A surface that mixes exposed hydrophobic side chains with acidic ones poses a double problem: a binder has to cover the greasy groups without leaving nearby charges buried and unpaired. The site considered here, built mostly from loops of a RidA family protein from a Clostridiales bacterium, is such a surface, and the binder is a nanobody. Every structure and every effect on binding comes from computational prediction, not measurement.

Target sequence: MKREIIQLEEANSVAPVSPAVRVGDLIFVSGQVGFDNHNKCYYGDDIETQARGAMENLKEVLEASGSDMDHLVKVSIYLTDINDFPVVNGIYKEYIHEPYPARICYGIADIFIGGLVEIEAVAVTGD

Starting nanobody: QVQLQESGGGLVQAGGSLRLSCAVSGSLNSGSEVGWYRQAPGKQREFVASIVSNGRAKYRDSVKGRFTISRDNAKNTVYLQMNSLKPEDTAVYYCNAKFYLSQWSQDAEEYWGQGTQVTVSS

Folding the sequences together gives this model.
């Protein structure tokens, strides 16, 4: 199967990474943080703002990939402080509904330039 | 254009303290990292400390516990509190600001101050 590279205008950077890659019906989404690619900064400094931004960015990439938040297979959530989990989980439930994808969440050492949360996903194409 | 203005350098006795300031023209944002590098005569410029907008800081191992970096976003100013100074800390200290272009790359608009001399006498 061929790889199809997903492109986004506002995520169009010189970094050596694609927003997503589609292989057949599977979509592999790069880690999403709550970063505003137009203004070149995080949407805010707090976990609630960054998590909401990360979910909005994930939604945008999925929709550009021929999918949506209802076709997630697996979600991986990385936190620089595991104590932020209740806040992130609350926001997660605003975007992702039953039937739920598989999920992991755990703490990591750091995310680039002060990121607090990063979310990667695998999805399937919509109908 | 971003400009950086350092202040607070000077001569101090070993064991003493200094506080460096770096005023940044324009607004610091959550995509920026501001920090301090130092260069002693005949040495390469070396990293000292840096801070991002949410207060997360990094330090060179040799200054951990002695130096504290802080950031006042309302004043667009970054501070380096240097305690328990040693003669080995003698150097020109440079403020550095990086405004990253994306979350996926180290590419940044990078700016340097003119430097401020710190001299620690024994």
């Amino acid at each position: 199967m061929k790889r199809e590279i997903i492109q986004l205008e506002e995520a169009n950077s010189v970094a050596p990474v694609s927003p997503a890659v589609r292989v057949g019906d599977l979509i592999f989404v790069s880690g999403q943080v709550g970063f505003d690619n137009h203004n070149k900064c995080y949407y805010g400094d707090d976990i609630e703002t960054q998590a909401r931004g990360a979910m909005e960015n994930l939604k945008e990439v999925l929709e550009a990939s021929g999918s949506d938040m209802d076709h997630l297979v697996k979600v991986s959530i990385y936190l620089t402080d595991i104590n932020d989990f209740p806040v992130v989980n609350g926001i997660y439930k605003e975007y992702i509904h039953e039937p739920y994808p598989a999920r992991i969440c755990y703490g990591i050492a750091d995310i680039f330039i002060g990121g607090l949360v990063e979310i990667e996903a695998v999805a399937v194409t919509g109908d | 254009q971003v400009q950086l203005q350092e202040s607070g350098g000077g001569l101090v006795q070993a064991g003493g303290s200094l506080r460096l300031s770096c005023a940044v023209s324009g607004s610091l944002n959550s995509g920026s990292e501001v920090g301090w590098y130092r260069q002693a005569p005949g040495k390469q410029r070396e990293f000292v400390a840096s801070i991002v907008s949410n207060g997360r800081a990094k330090y060179r191992d040799s200054v951990k516990g002695r130096f504290t970096i802080s950031r006042d976003n309302a004043k667009n100013t970054v501070y380096l509190q240097m305690n328990s100074l040693k003669p080995e800390d003698t150097a020109v200290y440079y403020c550095n600001a990086k405004f990253y272009l994306s979350q996926w790359s180290q590419d940044a608009e990078e700016y340097w101050g003119q430097g401020t001399q710190v001299t620690v006498s024994s």

Numbering runs sequentially along each chain, not by an antibody scheme. Each round mutates the parent sequence, meaning the best design so far, and is compared with it.

## Round 1: positions 54 and 105

The binder receives leucine in place of Asn54 and arginine in place of Ser105. Asn54, in CDR2, touches target Asp45 and hydrogen-bonds to the Gly114 backbone; Ser105, in CDR3, touches target Ala15.

Predicted binding is essentially unchanged, and the parent sequence stays. Leu54 meets target Tyr42, Asp45 and Gly114, while Arg105 meets target Phe112. Added packing may offset lost hydrogen bonding.

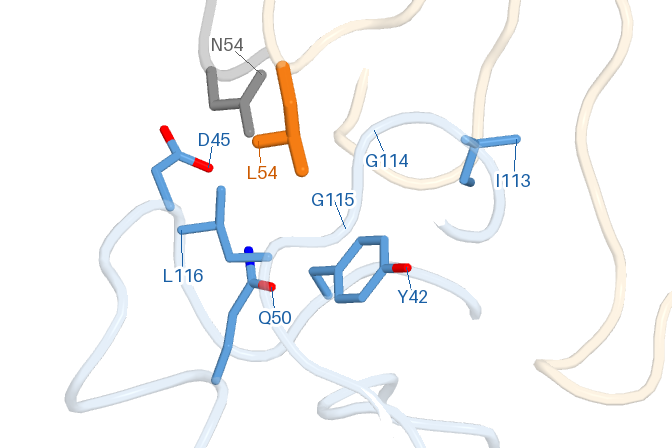
Leucine in place of Asn54 near target Tyr42, Asp45 and Gly114, with the old side chain gray, the new orange and target residues blue. The close-ups each come from a single predicted structure, whose polar contacts are dashed; some don't hold up in repeat predictions, and the text doesn't count them.

## Round 2: positions 31 and 101

Glutamine goes in place of Gly31 in CDR1, and valine in place of Leu101 in CDR3. Both original residues graze target Lys40, and the glycine also brushes Cys41, Tyr42 and Ile113.

The pair is predicted to destabilize the complex severely. No reliable binding geometry emerges, so contacts cannot explain the loss.

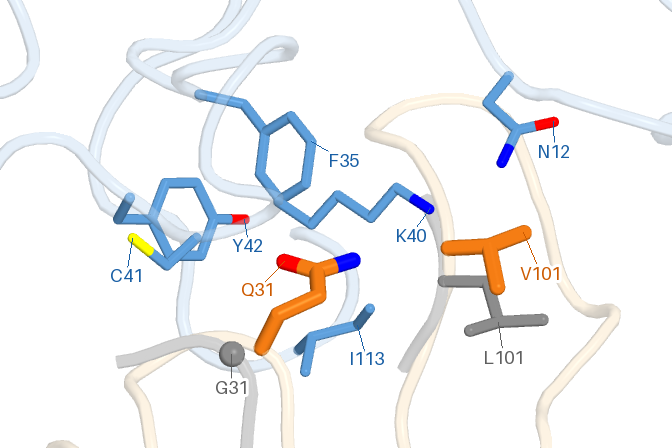
Glutamine in place of Gly31 and valine in place of Leu101, with target Lys40, Cys41 and Tyr42.

## Round 3: position 100

The mutation is leucine in place of Tyr100, a CDR3 residue resting against target Phe112 and Ile113.

This design is predicted to bind better and becomes the parent sequence. Leu100 contacts target Phe35, Tyr42 and Ile113, and binder Lys58 gains a salt bridge to target Asp110. A compact aliphatic side chain probably fits this largely aromatic cluster more comfortably than a phenol does.

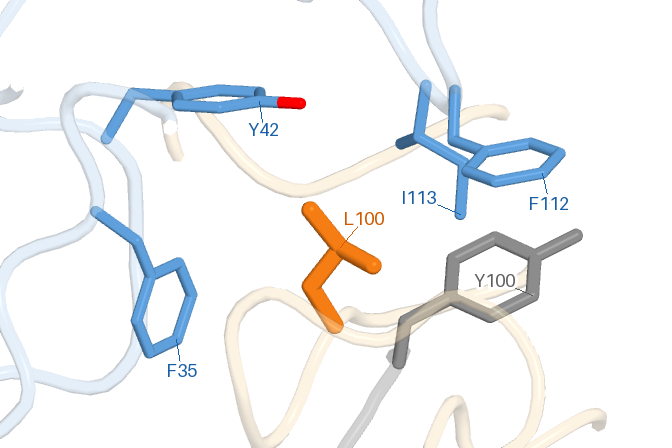
Leucine in place of Tyr100, among target Phe35, Tyr42, Phe112 and Ile113.

## Round 4: position 52

Alanine stands in place of Val52, which lies in CDR2 against target Ile113 and Gly114.

Predicted stability holds level, and the mutation is not kept. Ala52 only skims target Gly114, suggesting that the valine's packing is dispensable.

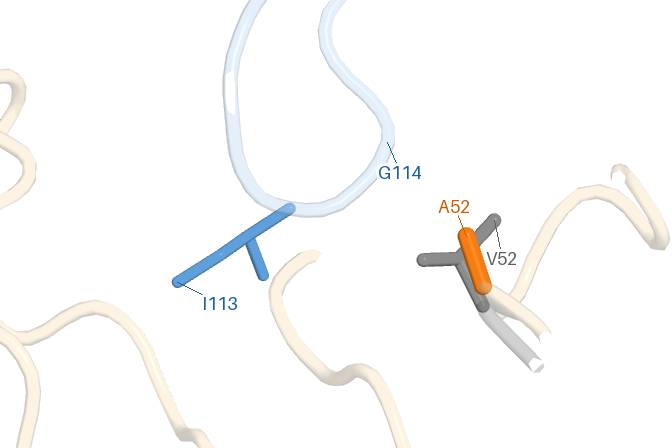
Alanine in place of Val52, beside target Ile113 and Gly114.

## Round 5: positions 52 and 56

CDR2 takes glycine in place of Val52 and tyrosine in place of Arg56. The valine touches target Ile113 and Gly114; the arginine forms a salt bridge with target Asp110 and a hydrogen bond to the Ala109 backbone.

The variant is predicted to bind far worse. Gly52 has no lasting contact, and Tyr56 hardly reaches target Asp110. The lost charge pair is a plausible cause, though glycine could also loosen the loop.

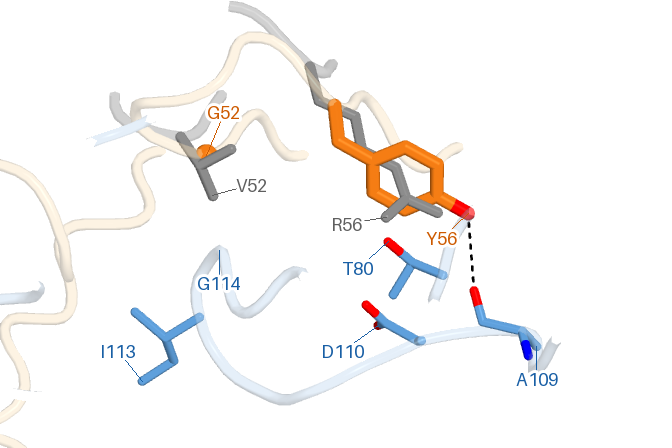
Glycine in place of Val52 and tyrosine in place of Arg56, with target Ala109, Asp110 and Ile113.

## Round 6: positions 103 and 107

CDR3 takes arginine in place of Gln103 and serine in place of Asp107. Gln103 hydrogen-bonds to target Gln32 and touches Phe35; Asp107 bonds to target Ser13 and the backbone of Val14 and Ala15.

Together they are predicted to stabilize the complex, and both are carried forward. Arg103 forms salt bridges with target Glu10 and Glu60, hydrogen-bonds to Asn57 and pairs backbone to backbone with Val33, still touching Phe35. Ser107 keeps the bond to target Ser13. Matching two acids with one cation likely helps, although neither mutation is tested alone.

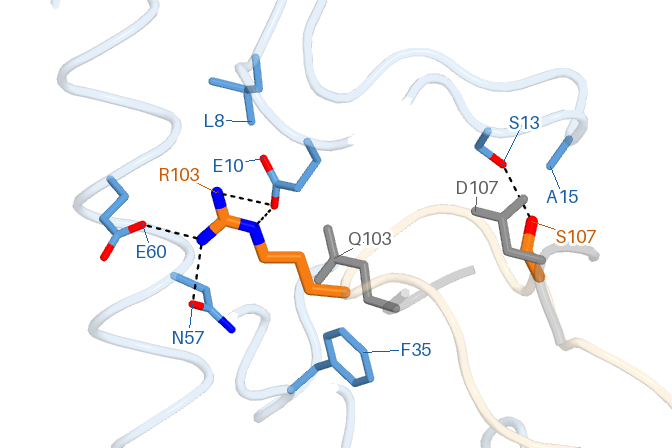
Arginine in place of Gln103 and serine in place of Asp107, with target Glu10, Ser13, Asn57 and Glu60.

## Round 7: positions 56 and 100

Histidine goes in place of Arg56, the partner of target Asp110, and tyrosine in place of Leu100, which now touches target Phe35, Tyr42, Phe112 and Ile113.

Much worse binding is predicted. His56 makes no stable contact, Tyr100 keeps only target Phe112 and Ile113, and binder Arg103 loses its bridge to target Glu10. Both charge pairing and packing appear to suffer.

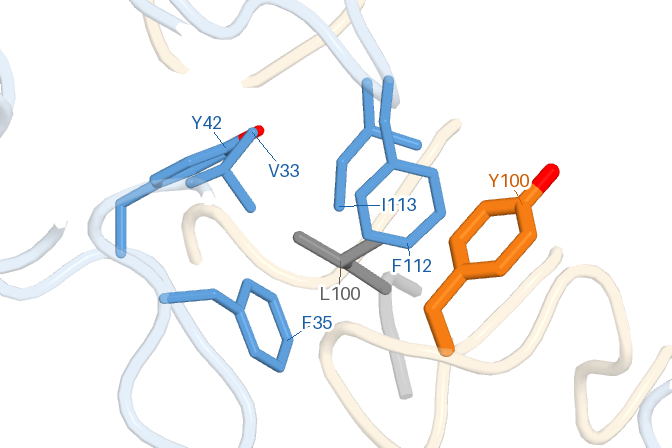
Tyrosine in place of Leu100, with target Phe35, Tyr42, Phe112 and Ile113.

## Round 8: position 101

Tryptophan is tried in place of Leu101, which lightly brushes target Phe35 and Lys40.

The mutation is predicted to destabilize the complex. Trp101 bonds to the backbone of target Asn12 and touches Ser13, but binder Arg103 loses its backbone bond with target Val33. The bulky ring may gain its contacts by shifting CDR3.

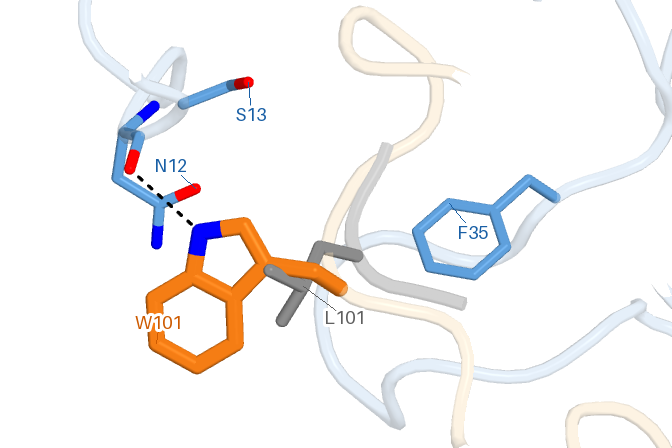
Tryptophan in place of Leu101, near target Asn12, Ser13 and Phe35.

## Round 9: positions 30 and 54

This round puts isoleucine in place of Ser30 and lysine in place of Asn54. The CDR1 serine touches target Tyr42 and bonds to its backbone; the asparagine touches target Asp45.

The design is predicted to bind worse. Ile30 lies against target Cys41, Tyr42, Gly44 and Asp45, but has no hydroxyl to offer. Lys54 touches target Asp45 without a salt bridge, and binder Ser53 loses its bond to that acid. Lost hydrogen bonds may outweigh the extra packing.

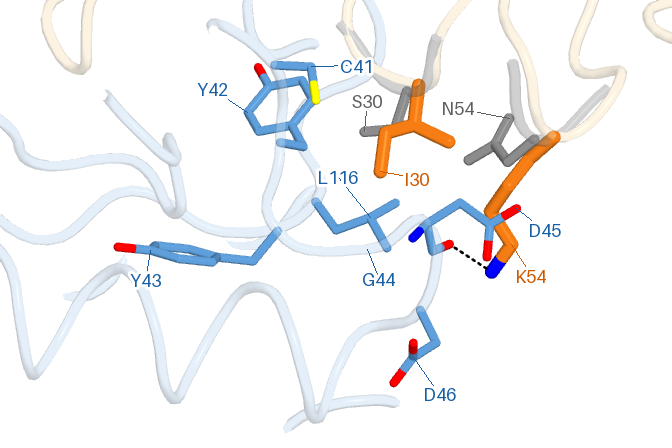
Isoleucine in place of Ser30 and lysine in place of Asn54, with target Tyr42, Gly44 and Asp45.

## Round 10: positions 52 and 54

Alanine in place of Val52 now accompanies threonine in place of Asn54. The valine contacts target Ile113 and Gly114, the asparagine target Asp45.

Better binding is predicted, and both mutations enter the parent sequence. Ala52 only skims target Gly114, while Thr54 touches target Asp45 and Leu116. Binder Ser30 gains a bond to target Asp45 and now pairs backbone to backbone with Tyr42. Since alanine alone was neutral in an earlier parent, threonine or the combination is probably responsible.

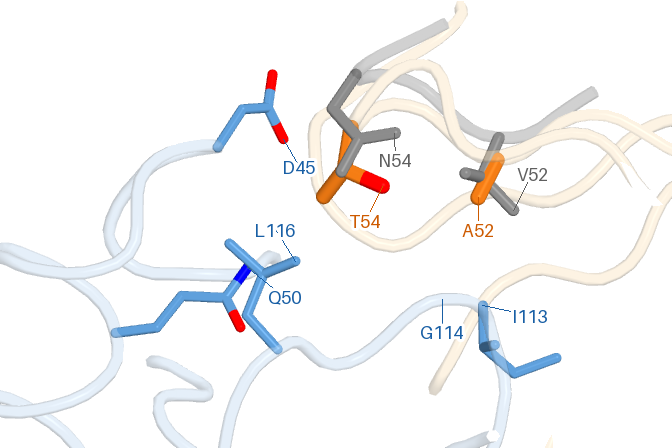
Alanine in place of Val52 and threonine in place of Asn54, with target Asp45, Gly114 and Leu116.

## Round 11: positions 56 and 107

Glutamate goes in place of Arg56, and aspartate in place of Ser107. The arginine engages target Thr80, Ala109 and Asp110; the serine grazes target Ser13, Ala15 and Phe112.

The pair is predicted to destabilize the complex greatly. Asp107 bonds to target Ser13, but Glu56 finds no steady partner. Repulsion from target Asp110 is a reasonable, though unisolated, explanation.

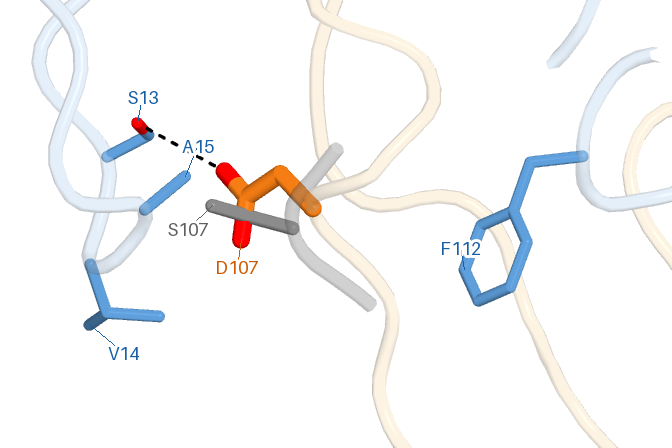
Aspartate in place of Ser107, near target Ser13, Ala15 and Phe112.

## Round 12: positions 29 and 53

The binder takes histidine in place of Asn29, which grazes target Cys41, and valine in place of Ser53, which hydrogen-bonds to target Asp45.

It is predicted to bind far worse. His29 remains marginal, and Val53 scarcely meets target Asp45. Depriving that carboxylate of a hydroxyl partner seems the likelier cost.

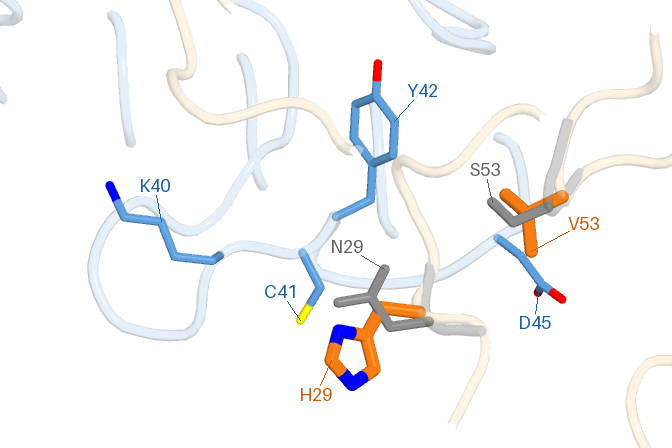
Histidine in place of Asn29 and valine in place of Ser53, with target Cys41 and Asp45.

## Round 13: positions 30 and 33

CDR1 receives glycine in place of Ser30 and lysine in place of Glu33. The serine hydrogen-bonds with target Tyr42, Gly44 and Asp45; the glutamate touches target Ile113.

A large destabilization is predicted. Lys33 keeps target Ile113 and adds a salt bridge to Asp110, while Gly30 makes only glancing contacts. The new charge pair apparently cannot replace the serine's network.

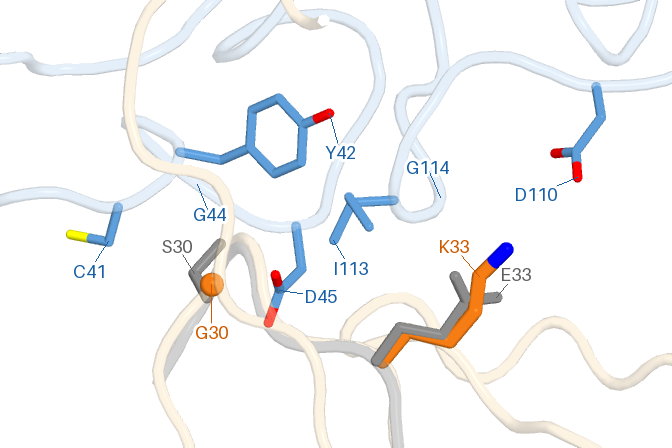
Glycine in place of Ser30 and lysine in place of Glu33, with target Tyr42, Asp45, Asp110 and Ile113.

## Round 14: positions 32 and 107

Glutamate stands in place of Ser32, and arginine in place of Ser107. The first serine brushes target Ile113, the second target Ser13, Ala15 and Phe112.

This variant is predicted to bind much worse. Glu32 stays peripheral, Arg107 touches target Val14, and binder Gln106 leaves target Phe112. These modest shifts do not readily explain so large a loss.

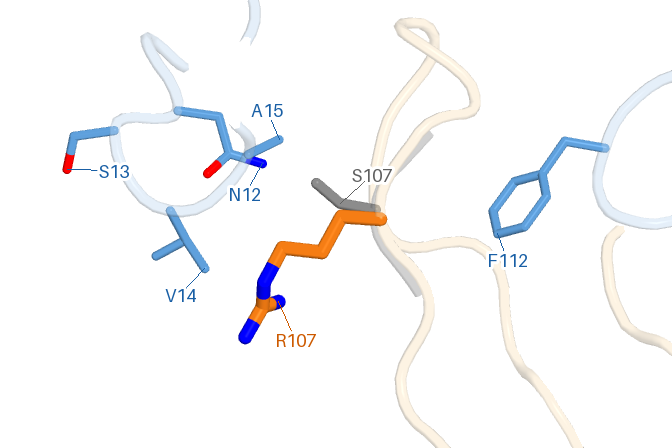
Arginine in place of Ser107, near target Ser13, Val14 and Phe112.

## Round 15: position 100

Tyrosine in place of Leu100 is now the sole mutation. The leucine sits among target Phe35, Tyr42, Phe112 and Ile113.

Tyrosine is predicted to destabilize the complex sharply. It touches the same residues, but binder Arg103 loses its backbone bond to target Val33, and binder Ala108 leaves target Phe112. The larger ring probably displaces its neighbours, consistent with rounds 3 and 7.

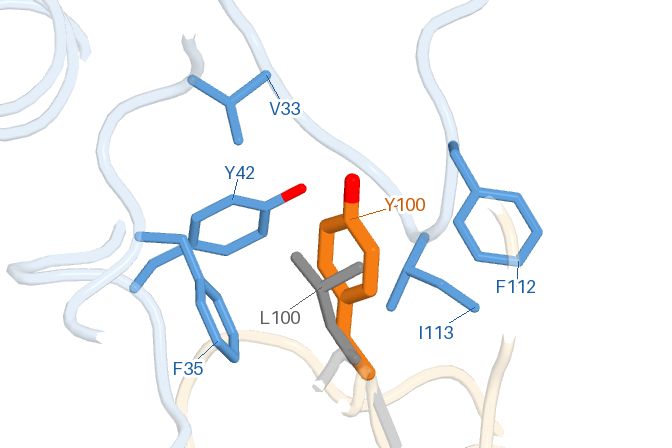
Tyrosine in place of Leu100, with target Val33, Phe35, Tyr42 and Phe112.

## Round 16: position 104

Phenylalanine goes in place of Trp104, which covers target Leu8, Glu10, Val17, Ser18 and Pro19 and hydrogen-bonds to Glu10.

The design is predicted to bind worse. Phe104 touches the target's Ala11, Val17, Pro19 and Ser30. The indole's broader face and NH donor probably both matter.

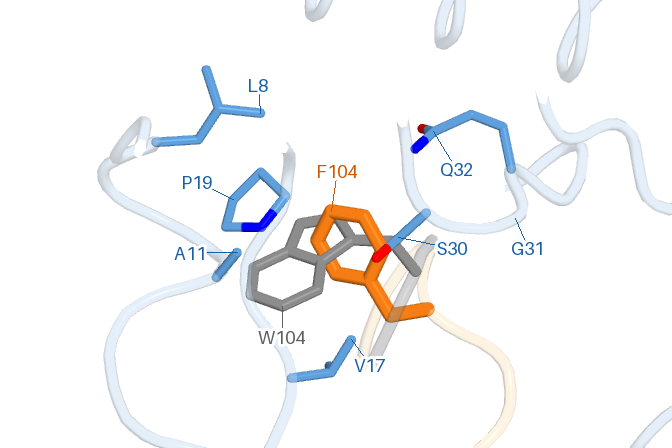
Phenylalanine in place of Trp104, with target Leu8, Ala11, Val17 and Pro19.

## Round 17: position 101

Valine is tried alone in place of Leu101, which skims target Phe35, Asn37 and Lys40.

Predicted binding is about the same, so leucine stays. Val101 makes the same light contacts, although binder Arg56 loses its salt bridge to target Asp110. This tolerance points toward binder Gln31 as the problem in round 2, albeit in a different parent.

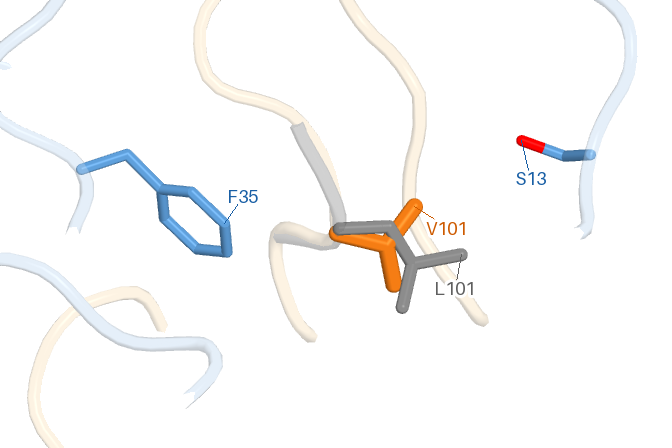
Valine in place of Leu101, near target Ser13 and Phe35.

## The resulting design

The best design comes from round 10 and is predicted to bind far better than the start. It carries Ala52, Thr54, Leu100, Arg103 and Ser107.

Final nanobody: QVQLQESGGGLVQAGGSLRLSCAVSGSLNSGSEVGWYRQAPGKQREFVASIASTGRAKYRDSVKGRFTISRDNAKNTVYLQMNSLKPEDTAVYYCNAKFLLSRWSQSAEEYWGQGTQVTVSS

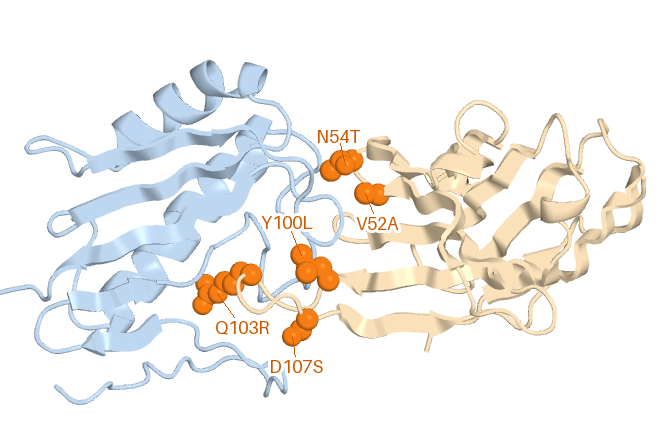
The whole final complex, with the target pale blue, the binder pale orange and side chains that differ from the start as orange spheres.

## What this target wants

In CDR3, the predictions favor leucine at 100 for the cluster of target Phe35, Tyr42, Phe112 and Ile113, arginine at 103 for target Glu10 and Glu60, and tryptophan at 104 for packing combined with a hydrogen bond. Around target Asp45, they favor small hydroxyl-bearing residues at binder positions 30, 53 and 54. Arginine at 56 appears to suit target Asp110, though it is only ever replaced alongside another mutation, and round 17 loses its salt bridge without predicted cost.

The predictions disfavor tyrosine at binder position 100, tryptophan at 101 and phenylalanine at 104, as well as the paired mutations that remove binder Ser30, Ser53 or Arg56 or enlarge Ser32 and Ser107 together. Extra contacts seem to offer little when they disturb the hydrogen bonds already in place.